Designing a minibinder against a SnoaL-like protein

The site on this SnoaL-like protein from the Rhizobium/Agrobacterium group poses a mixed chemical problem. Its strands and neighbouring loops present aliphatic and aromatic side chains among acidic and basic ones, so a binder has to cover nonpolar surface without stranding charged groups away from water. All structures and binding effects described here are computed, not measured.

Target sequence: MAYRQPQNLQVIRPVQVLPETIDDFFTALNDEDLAGVVRGFASDAVINDQMQELSGIEEIIGWAEQDIIGFHVRAAILDTRLRPSGAIVSAKITGDFNAPGLPEPLIMLFYFVLSDNLIDQLIILRSGV

Starting binder sequence: MESLFDRLFDIIEKYKKMPKPEEAYEKALKEFEEEEKSGGGDDLTEDEFKEIIAAAYFLLLRR

Predicted starting complex, target first:
């Protein structure tokens, strides 16, 4: 091969394919599909959303209904990093939040830990915190 | 080449296998310090480091 491509330089990489469970989560979130948002979680899953801890399906349903669907949250994926345990997703978040002083744009990191193709843990952090 | 961010996250995933949360978290933080010292000029932003520490807290200690 006579041609060379720059390797390990900061070029735009091909879009990484997310595990189906994680892709379905964001699709459902953006469609305001409550059942879809919850469907990928293990029954004993834990969400840590900016220090708020939610444990088990009943609490996760409440969170999805009140904090995601209720505020018409949308997530535009900006970057993905695949990990052996799942993925780290950064996304631009919009919604009808009643929280003055939020940065524009609001970028959040989603740390997904999968077990048997179900979300076992999800940690959501504001980028730059 | 694997970034410092990714190497610190590898440490978290290694210690997620340990059964004792407090020990896992403590060892991960110690290895973060050691890895940062030997990072060879790779820099994390302060925000990136805070994000890794938060991930370690939730994934190892509060699991």
């Amino acid at each position: 091969m006579a041609y060379r491509q720059p390797q390990n330089l900061q070029v735009i990489r091909p879009v990484q394919v997310l595990p189906e469970t994680i892709d379905d989560f964001f699709t459902a979130l953006n469609d305001e599909d409550l059942a879809g948002v919850v469907r990928g979680f293990a029954s004993d899953a834990v969400i840590n959303d900016q220090m708020q801890e939610l444990s088990g399906i009943e609490e996760i349903i409440g969170w999805a209904e009140q904090d995601i669907i209720g505020f018409h949250v949308r997530a535009a994926i900006l970057d993905t990093r695949l990990r052996p345990s799942g993925a780290i997703v950064s996304a631009k978040i919009t919604g009808d939040f009643n929280a003055p002083g939020l940065p524009e744009p609001l970028i959040m990191l989603f740390y997904f830990v999968l077990s048997d193709n179900l979300i076992d843990q999800l940690i959501i952090l504001r980028s730059g915190v | 080449m694997e970034s410092l961010f990714d190497r610190l996250f590898d440490i978290i995933e290694k210690y997620k296998k340990m059964p004792k949360p407090e020990e896992a978290y403590e060892k991960a933080l110690k290895e973060f310090e050691e890895e940062e010292k030997s990072g060879g000029g790779d820099d994390l932003t302060e925000d990136e480091f805070k994000e890794i520490i938060a991930a370690a807290y939730f994934l190892l200690l509060r699991r």

The 63-residue starting minibinder has no reliably predicted position on the target. Each trial applies substitutions chosen by a script to the best design so far, called the baseline.

Trial 1. Once Lys16Arg is introduced, the binder is predicted to bind more tightly. It now takes a defined position, with Arg16, in the loop after helix 1, lying against target Val113 and hydrogen bonding to target Gln121. Both side chains are positive, so the benefit probably comes from arginine's flat guanidinium group and its wider choice of hydrogen bonds. Arg16 enters the baseline.

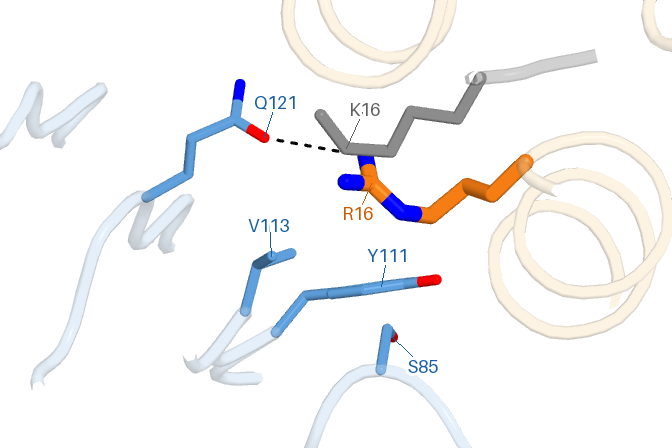
Lys16Arg, with the old side chain in gray, the new one in orange, and target Ser85, Tyr111, Val113 and Gln121 in blue. Only one of the repeated predictions is pictured each time, with dashes for its possible hydrogen bonds; only those that persist from model to model count as bonds in the text.

Trial 2. Predicted binding to the target after Arg16Asp: greatly reduced. The binder no longer settles into a clear position. Aspartate is short and negative, and presumably cannot replace arginine against target Val113 and Gln121. Arg16 stays.

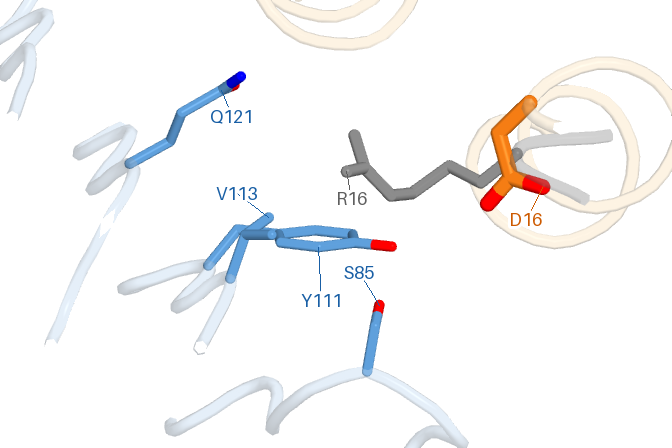
Arg16Asp with target Ser85, Tyr111, Val113 and Gln121.

Trial 3. The Glu51Lys variant's modelled binding parallels the baseline's. Either side chain on helix 3 rests against target Met51 and Leu125, although lysine brings its positive charge near target Arg126. The tolerated charge reversal suggests that this contact relies mostly on the side chain's hydrocarbon portion. Glu51 is retained.

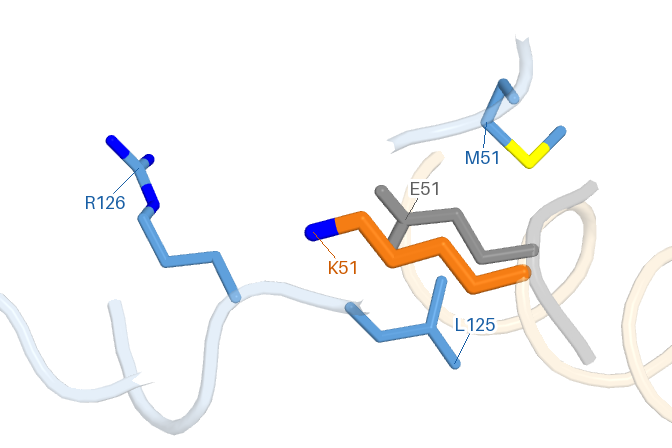
Glu51Lys with target Met51, Leu125 and Arg126.

Trial 4. After Glu13Asp+Arg16Lys, the binder is expected to hold the target far more loosely than the baseline does. Its placement becomes uncertain. In the baseline, Glu13 on helix 1 lies against target Arg83 and Pro84 and hydrogen bonds to target Tyr111 and Ser85, including the latter's backbone. Aspartate may be too short for this network, but the variant also undoes the Arg16 gain, which could alone explain the result. Neither is kept.

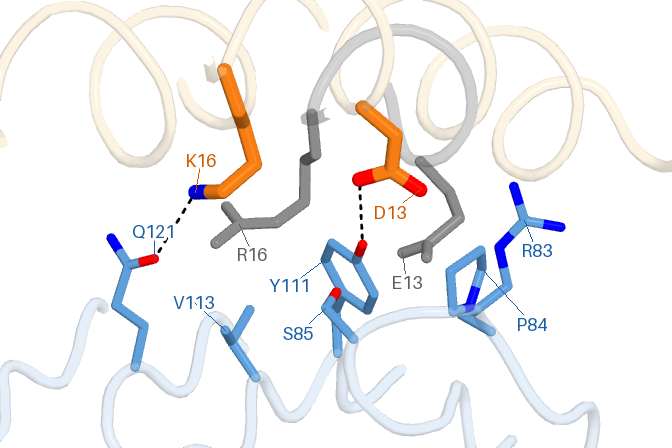
Glu13Asp+Arg16Lys with target Arg83, Pro84, Ser85, Tyr111, Val113 and Gln121.

Trial 5. With Asp10Gln+Phe58Leu, computed binding drops sharply. No dependable arrangement remains. Baseline Asp10 on helix 1 forms salt bridges with target Arg81 and Arg83, while Phe58 on helix 3 covers a target surface including Val46, Asn48, Gln121 and Ile123. Glutamine removes the charge and leucine offers less surface, so either could be responsible. Both are discarded.

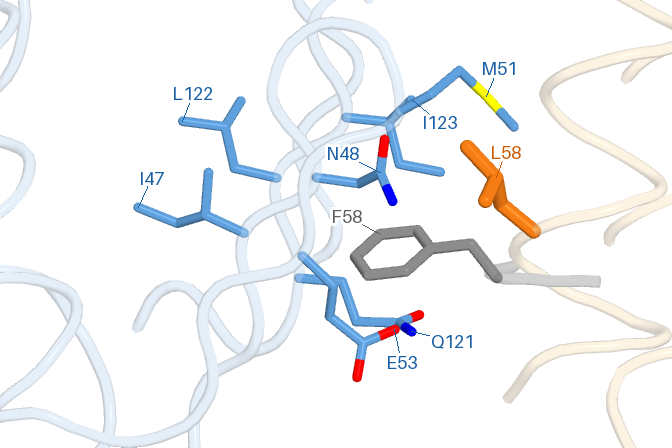
Phe58Leu with target Ile47, Asn48, Met51, Glu53, Gln121, Leu122 and Ile123.

Trial 6. Once Phe5His+Tyr25Phe is introduced, the binder becomes much weaker in the prediction. It also loses its defined position. Baseline Phe5 on helix 1 touches target Leu125, whereas Tyr25 on helix 2 has no consistent target contact. Histidine may suit the leucine less well, or losing the tyrosine hydroxyl may disturb the binder's own fold. The effects cannot be separated, and the baseline stands.

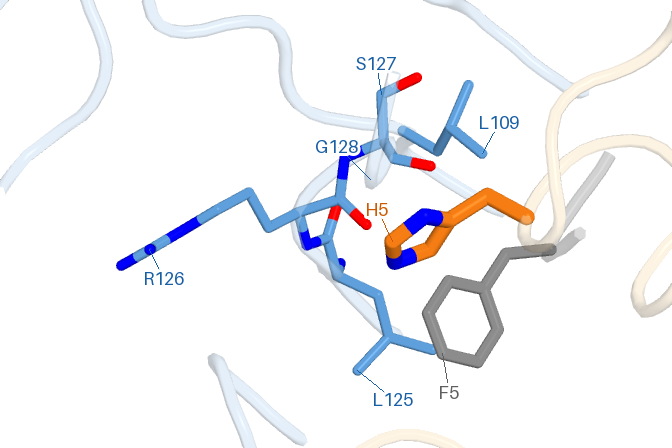
Phe5His, with the variant laid onto the earlier design's pose, beside target Leu109, Leu125, Arg126, Ser127 and Gly128.

Trial 7. Modelled binding after Phe9Trp+Ile12Trp: greatly reduced. The binder cannot be placed reliably. On helix 1 of the baseline, Phe9 sits among target Ile88, Leu109, Tyr111, Ile123 and Leu125, and Ile12 just grazes target Tyr111. Tryptophan suits nonpolar surfaces in principle, but two large indoles about a helical turn apart plausibly overcrowd this one. Neither is kept.

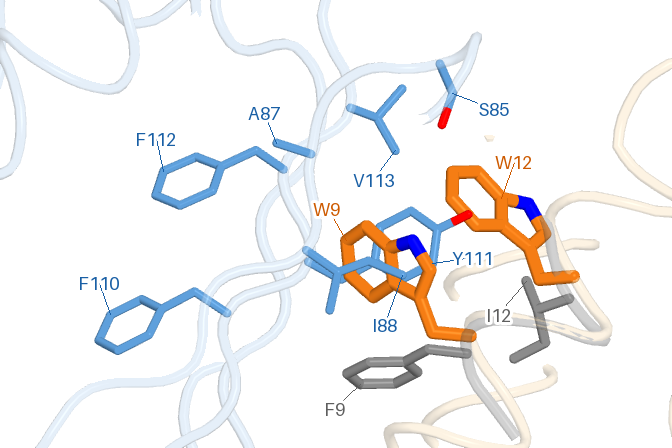
Phe9Trp+Ile12Trp, with the variant laid onto the earlier design's pose, beside target residues including Ser85, Ile88, Tyr111 and Val113.

Trial 8. The Asp6Leu+Leu59Gly variant's predicted binding far outperforms the baseline's. On helix 1, Leu6 gives up aspartate's salt bridge to target Arg81 and its contact with target Leu109, but still lies against that arginine and now meets target Ile88. On helix 3, Leu59 leaves target Tyr111 and Ile123, and the glycine only brushes target Val46 and Glu53. The binder shifts, bringing Phe5 against target Arg126 and Ser127 and taking Arg16 off target Val113. Added nonpolar surface at position 6, reduced bulk at 59, or both may allow a better fit. Both enter the baseline.

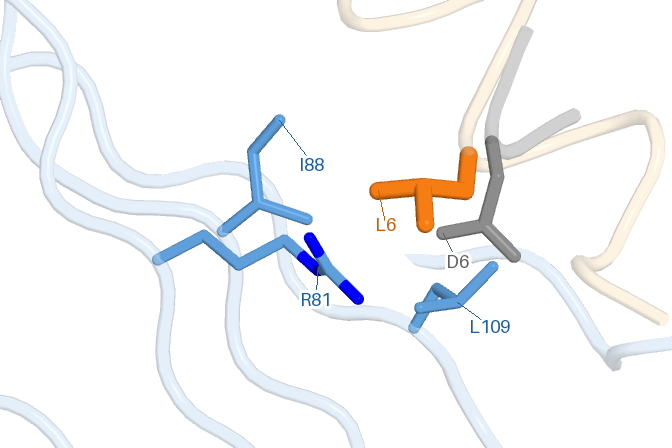
Asp6Leu with target Arg81, Ile88 and Leu109.

Trial 9. After Glu51Phe, the modelled binder holds on far more loosely than the baseline does. Glu51 touches only target Met51, while the ring also reaches target Gln50 and Leu125. However, the binder shifts again, separating Phe5 from target Ser127, Leu6 from target Ile88 and Arg16 from its packing against target Tyr111. Some older contacts return, such as Arg16 with target Val113. The local gain seems to cost the better overall seating, so Glu51 stays.

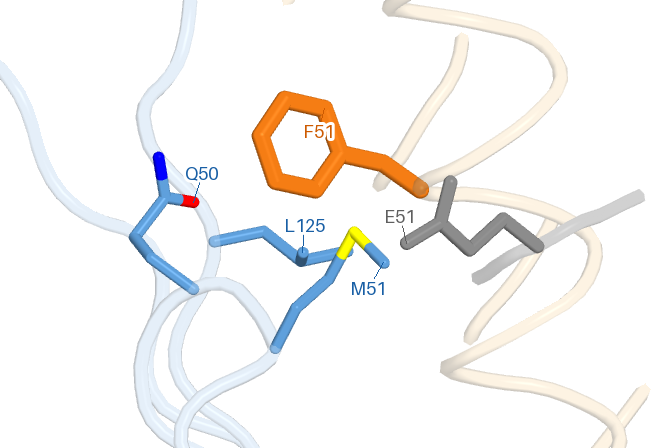
Glu51Phe, with the old binder laid onto the new pose, beside target Gln50, Met51 and Leu125.

Trial 10. With Phe5Gln+Ala54Asn, computed binding rises. Gln5 keeps phenylalanine's contacts with target Leu125, Arg126 and Ser127, and adds hydrogen bonds to the target backbone at Arg126 and Gly128. An amide can pair with backbone groups at a strand's end in a way that a phenyl ring cannot. Position 54 on helix 3 has no lasting target contact before or after, making Gln5 the likelier contributor, though it is not tested alone. Both are carried forward.

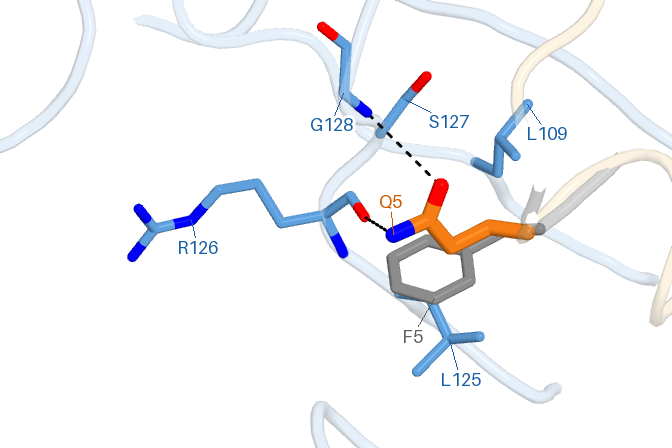
Phe5Gln with target Leu109, Leu125, Arg126, Ser127 and Gly128.

Trial 11. Once Asp47Glu+Arg63Lys is introduced, the binder is predicted to be weaker. Position 47 on helix 3 does not engage the target in either form. The terminal Arg63 lies against target Asp44 and Val46, forming a salt bridge with that aspartate and a hydrogen bond to its backbone, and lysine keeps none of this. Also lost are Ala55's backbone hydrogen bond to target Gln121, Leu60's contact with target Asp120 and Arg62's salt bridge to target Glu53, suggesting that the whole end loosens. Neither is kept.

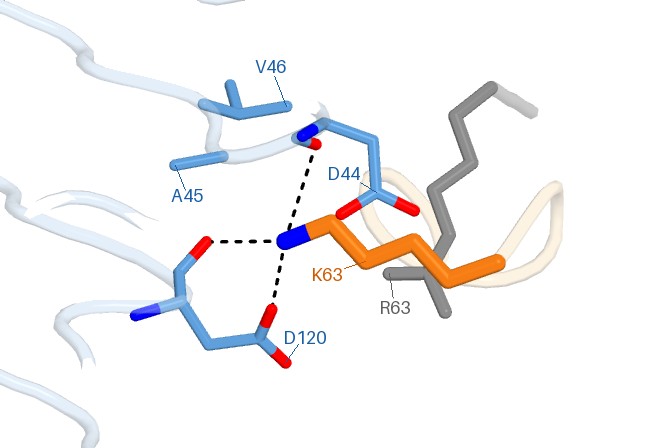
Arg63Lys, with the old binder laid onto the new pose, beside target Asp44, Ala45, Val46 and Asp120.

Trial 12. Predicted binding after Glu51Phe on the current baseline: essentially unchanged. This time the ring touches only target Met51, as glutamate does, and the binder stays in place. The contrast with trial 9 suggests that the ring's effect depends on the surrounding sequence and on whether the binder moves. Glu51 is retained.

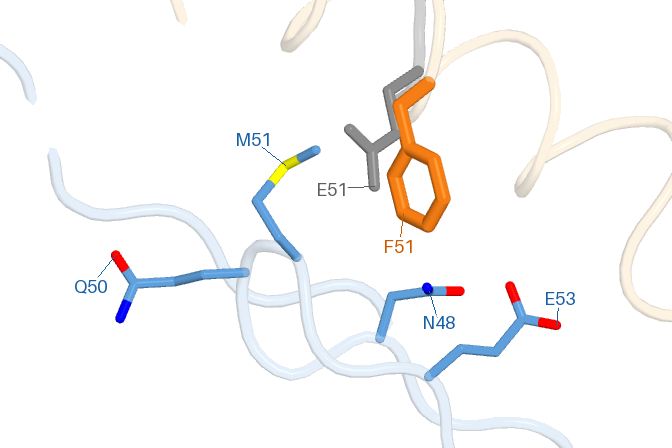
Glu51Phe with target Asn48, Gln50, Met51 and Glu53.

Trial 13. The Asp43Pro+Glu51Phe variant's computed binding underperforms the baseline's. Position 51 still meets target Met51, and position 43, in the loop before helix 3, has no regular target contact either way. Yet Ile52 loses target Met51, and Arg63 loses its hydrogen bond to the backbone of target Asp44. Since Glu51Phe alone is neutral here, proline is the likely cause, perhaps by constraining the approach to helix 3. The pair is dropped.

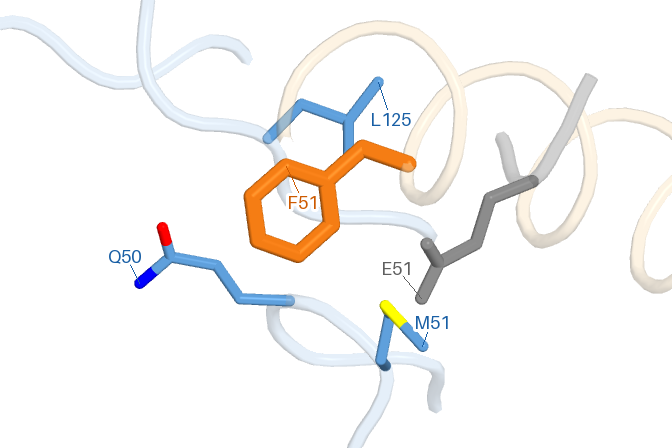
Glu51Phe, with the old binder laid onto the new pose, near target Gln50, Met51 and Leu125.

Trial 14. After Lys37Ile+Glu46Asp, the binder is expected to hold on more loosely than the baseline does. Neither position, on helices 2 and 3 respectively, has a steady partner on the target before or after. Asp43 gains a salt bridge to target Arg126, but Glu2 loses one to target Arg81, Ala55 loses its hydrogen bond to target Gln121, and Arg63 leaves target Val46. The effect appears indirect, and the contacts do not reveal its origin. The baseline stands.

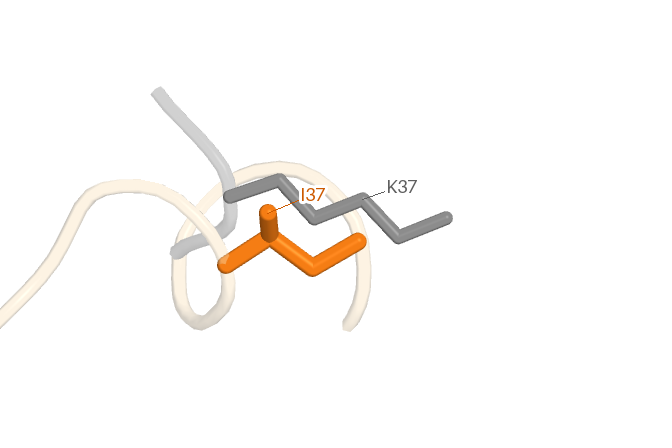
Lys37Ile, with no target residue close enough to be drawn.

Trial 15. With Glu23Lys+Arg63Lys, modelled binding drops. Position 23 on helix 2 remains without a stable target contact. Here Lys63 keeps the packing against target Asp44 and Val46 and the backbone hydrogen bond, but its salt bridge moves to target Asp120. Ala55 again loses its bond to target Gln121, and Ser3 loses its bond to target Ser127. New contacts, including Leu44 with target Leu125, apparently do not compensate. Neither is kept.

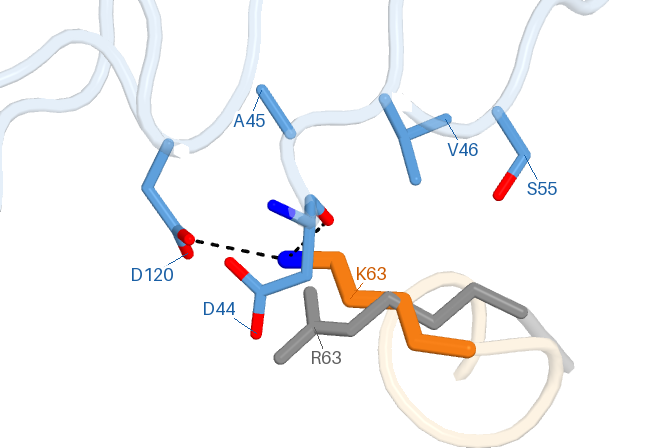
Arg63Lys with target Asp44, Ala45, Val46, Ser55 and Asp120.

Trial 16. Once Gly40Pro+Glu46Asp is introduced, the binder is predicted to be neither tighter nor weaker. Neither loop position 40 nor helix position 46 engages the target in either form, though Leu44 gains contact with target Leu125. Tolerance of Asp46 here hints that Lys37Ile matters more in trial 14, without proving it. The baseline is unchanged.

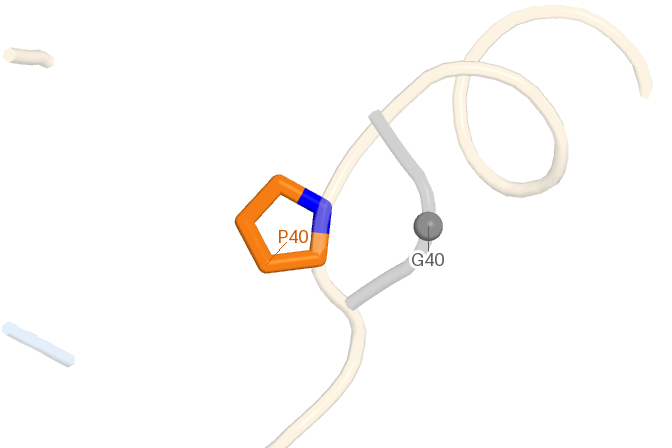
Gly40Pro, with no target residue near enough to be drawn.

Trial 17. Computed binding after Glu34Asp+Glu51Phe: about the same. Position 34 on helix 2 has no persistent target contact with either acid, and Phe51 again preserves the contact with target Met51. Glu2 loses its salt bridge to target Arg81, which suggests that this pairing is dispensable. Neither is adopted.

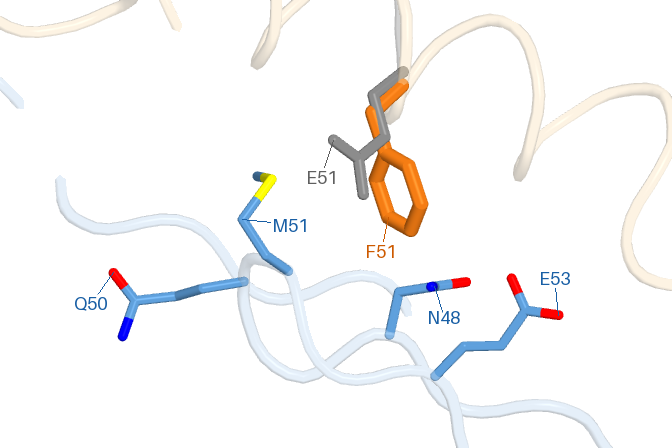
Glu51Phe beside target Asn48, Gln50, Met51 and Glu53.

Trial 18. The Glu51Ala+Arg63Lys variant's predicted binding falls short of the baseline's. The small Ala51 no longer reaches target Met51, and Lys63 lets go of target Asp44 and Val46. Ala55's bond to target Gln121 and Leu60's contact with target Asp120 also disappear. The resemblance to trial 11 points toward Lys63, although alanine may contribute. Both are discarded.

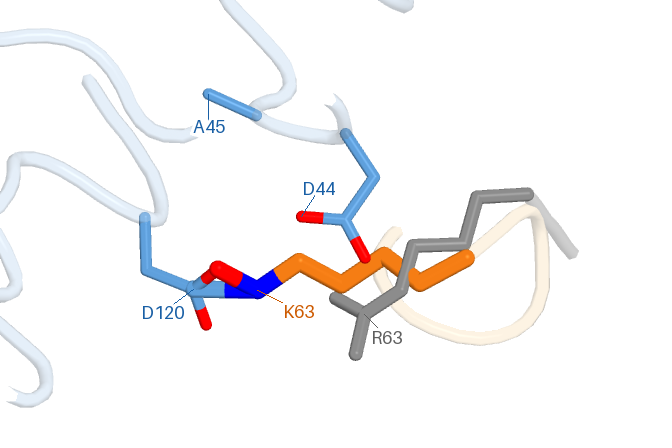
Arg63Lys, with the old binder laid onto the new pose, beside target Asp44, Ala45 and Asp120.

Trial 19. After Arg63Lys alone, the modelled binder holds on more loosely than the baseline does. Lysine disengages from target Asp44 and Val46, and the links from Ala55, Leu60 and Arg62 to target Gln121, Asp120 and Glu53, respectively, go too. This isolates a cost that fits trials 11, 15 and 18. Guanidinium probably engages a carboxylate and the adjoining backbone together better than lysine's amine can, steadying the end of helix 3. Arg63 stays.

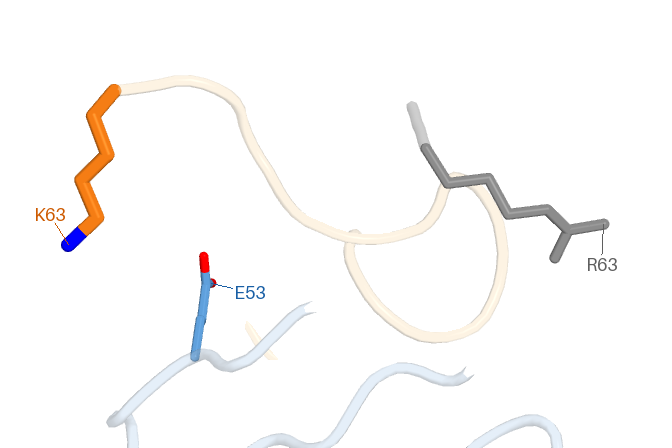
Arg63Lys, with the old binder laid onto the new pose, beside target Glu53.

The best design overall comes from trial 10 and carries Phe5Gln+Asp6Leu+Lys16Arg+Ala54Asn+Leu59Gly. It is predicted to bind far better than the start, with a confidently modelled interface.

Final binder sequence: MESLQLRLFDIIEKYRKMPKPEEAYEKALKEFEEEEKSGGGDDLTEDEFKEIINAAYFGLLRR

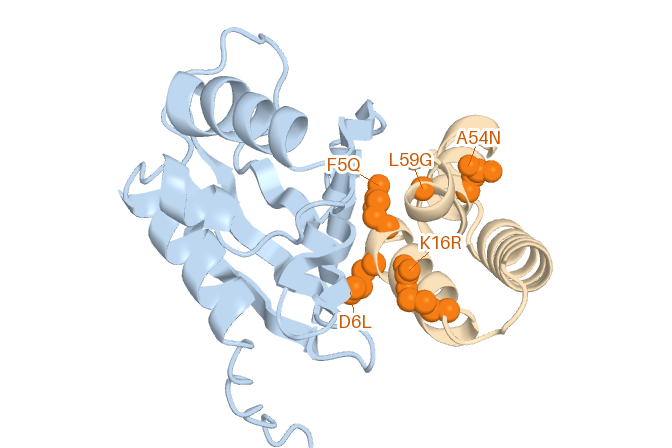
The whole final complex, with the target in pale blue, the binder in pale orange and the side chains that differ from the start as orange spheres.

Against this target, the predictions favor a nonpolar centre surrounded by well-placed polar groups. Binder Phe9 covers target Ile88, Leu109, Tyr111, Ile123 and Leu125, flanked by Leu6 and Ile12, while binder Ile52 meets target Met51, Ile123 and Leu125. Around them, the favored design has an amide at position 5 for the target backbone at Arg126 and Gly128, an acid at 10 for target Arg83, and glutamate at 13 for target Ser85 and Tyr111. Support for these choices, and for glycine at 59, comes from contacts or paired substitutions, so their individual contributions remain uncertain.

The clearest predicted preferences are for arginine at binder position 16, hydrogen bonding to target Tyr111 and Gln121, and at 63, pairing with target Asp44. Binder position 51 is more permissive, but no replacement tried improves on glutamate, and a ring there can unseat the binder.

The predictions disfavor lysine in place of either arginine, aspartate at 16, paired tryptophans at 9 and 12, and probably proline at 43. They also favor preserving the backbone hydrogen bond between binder Ala55 and target Gln121, since every variant that loses it has weaker computed binding, even when its substitutions lie outside the interface.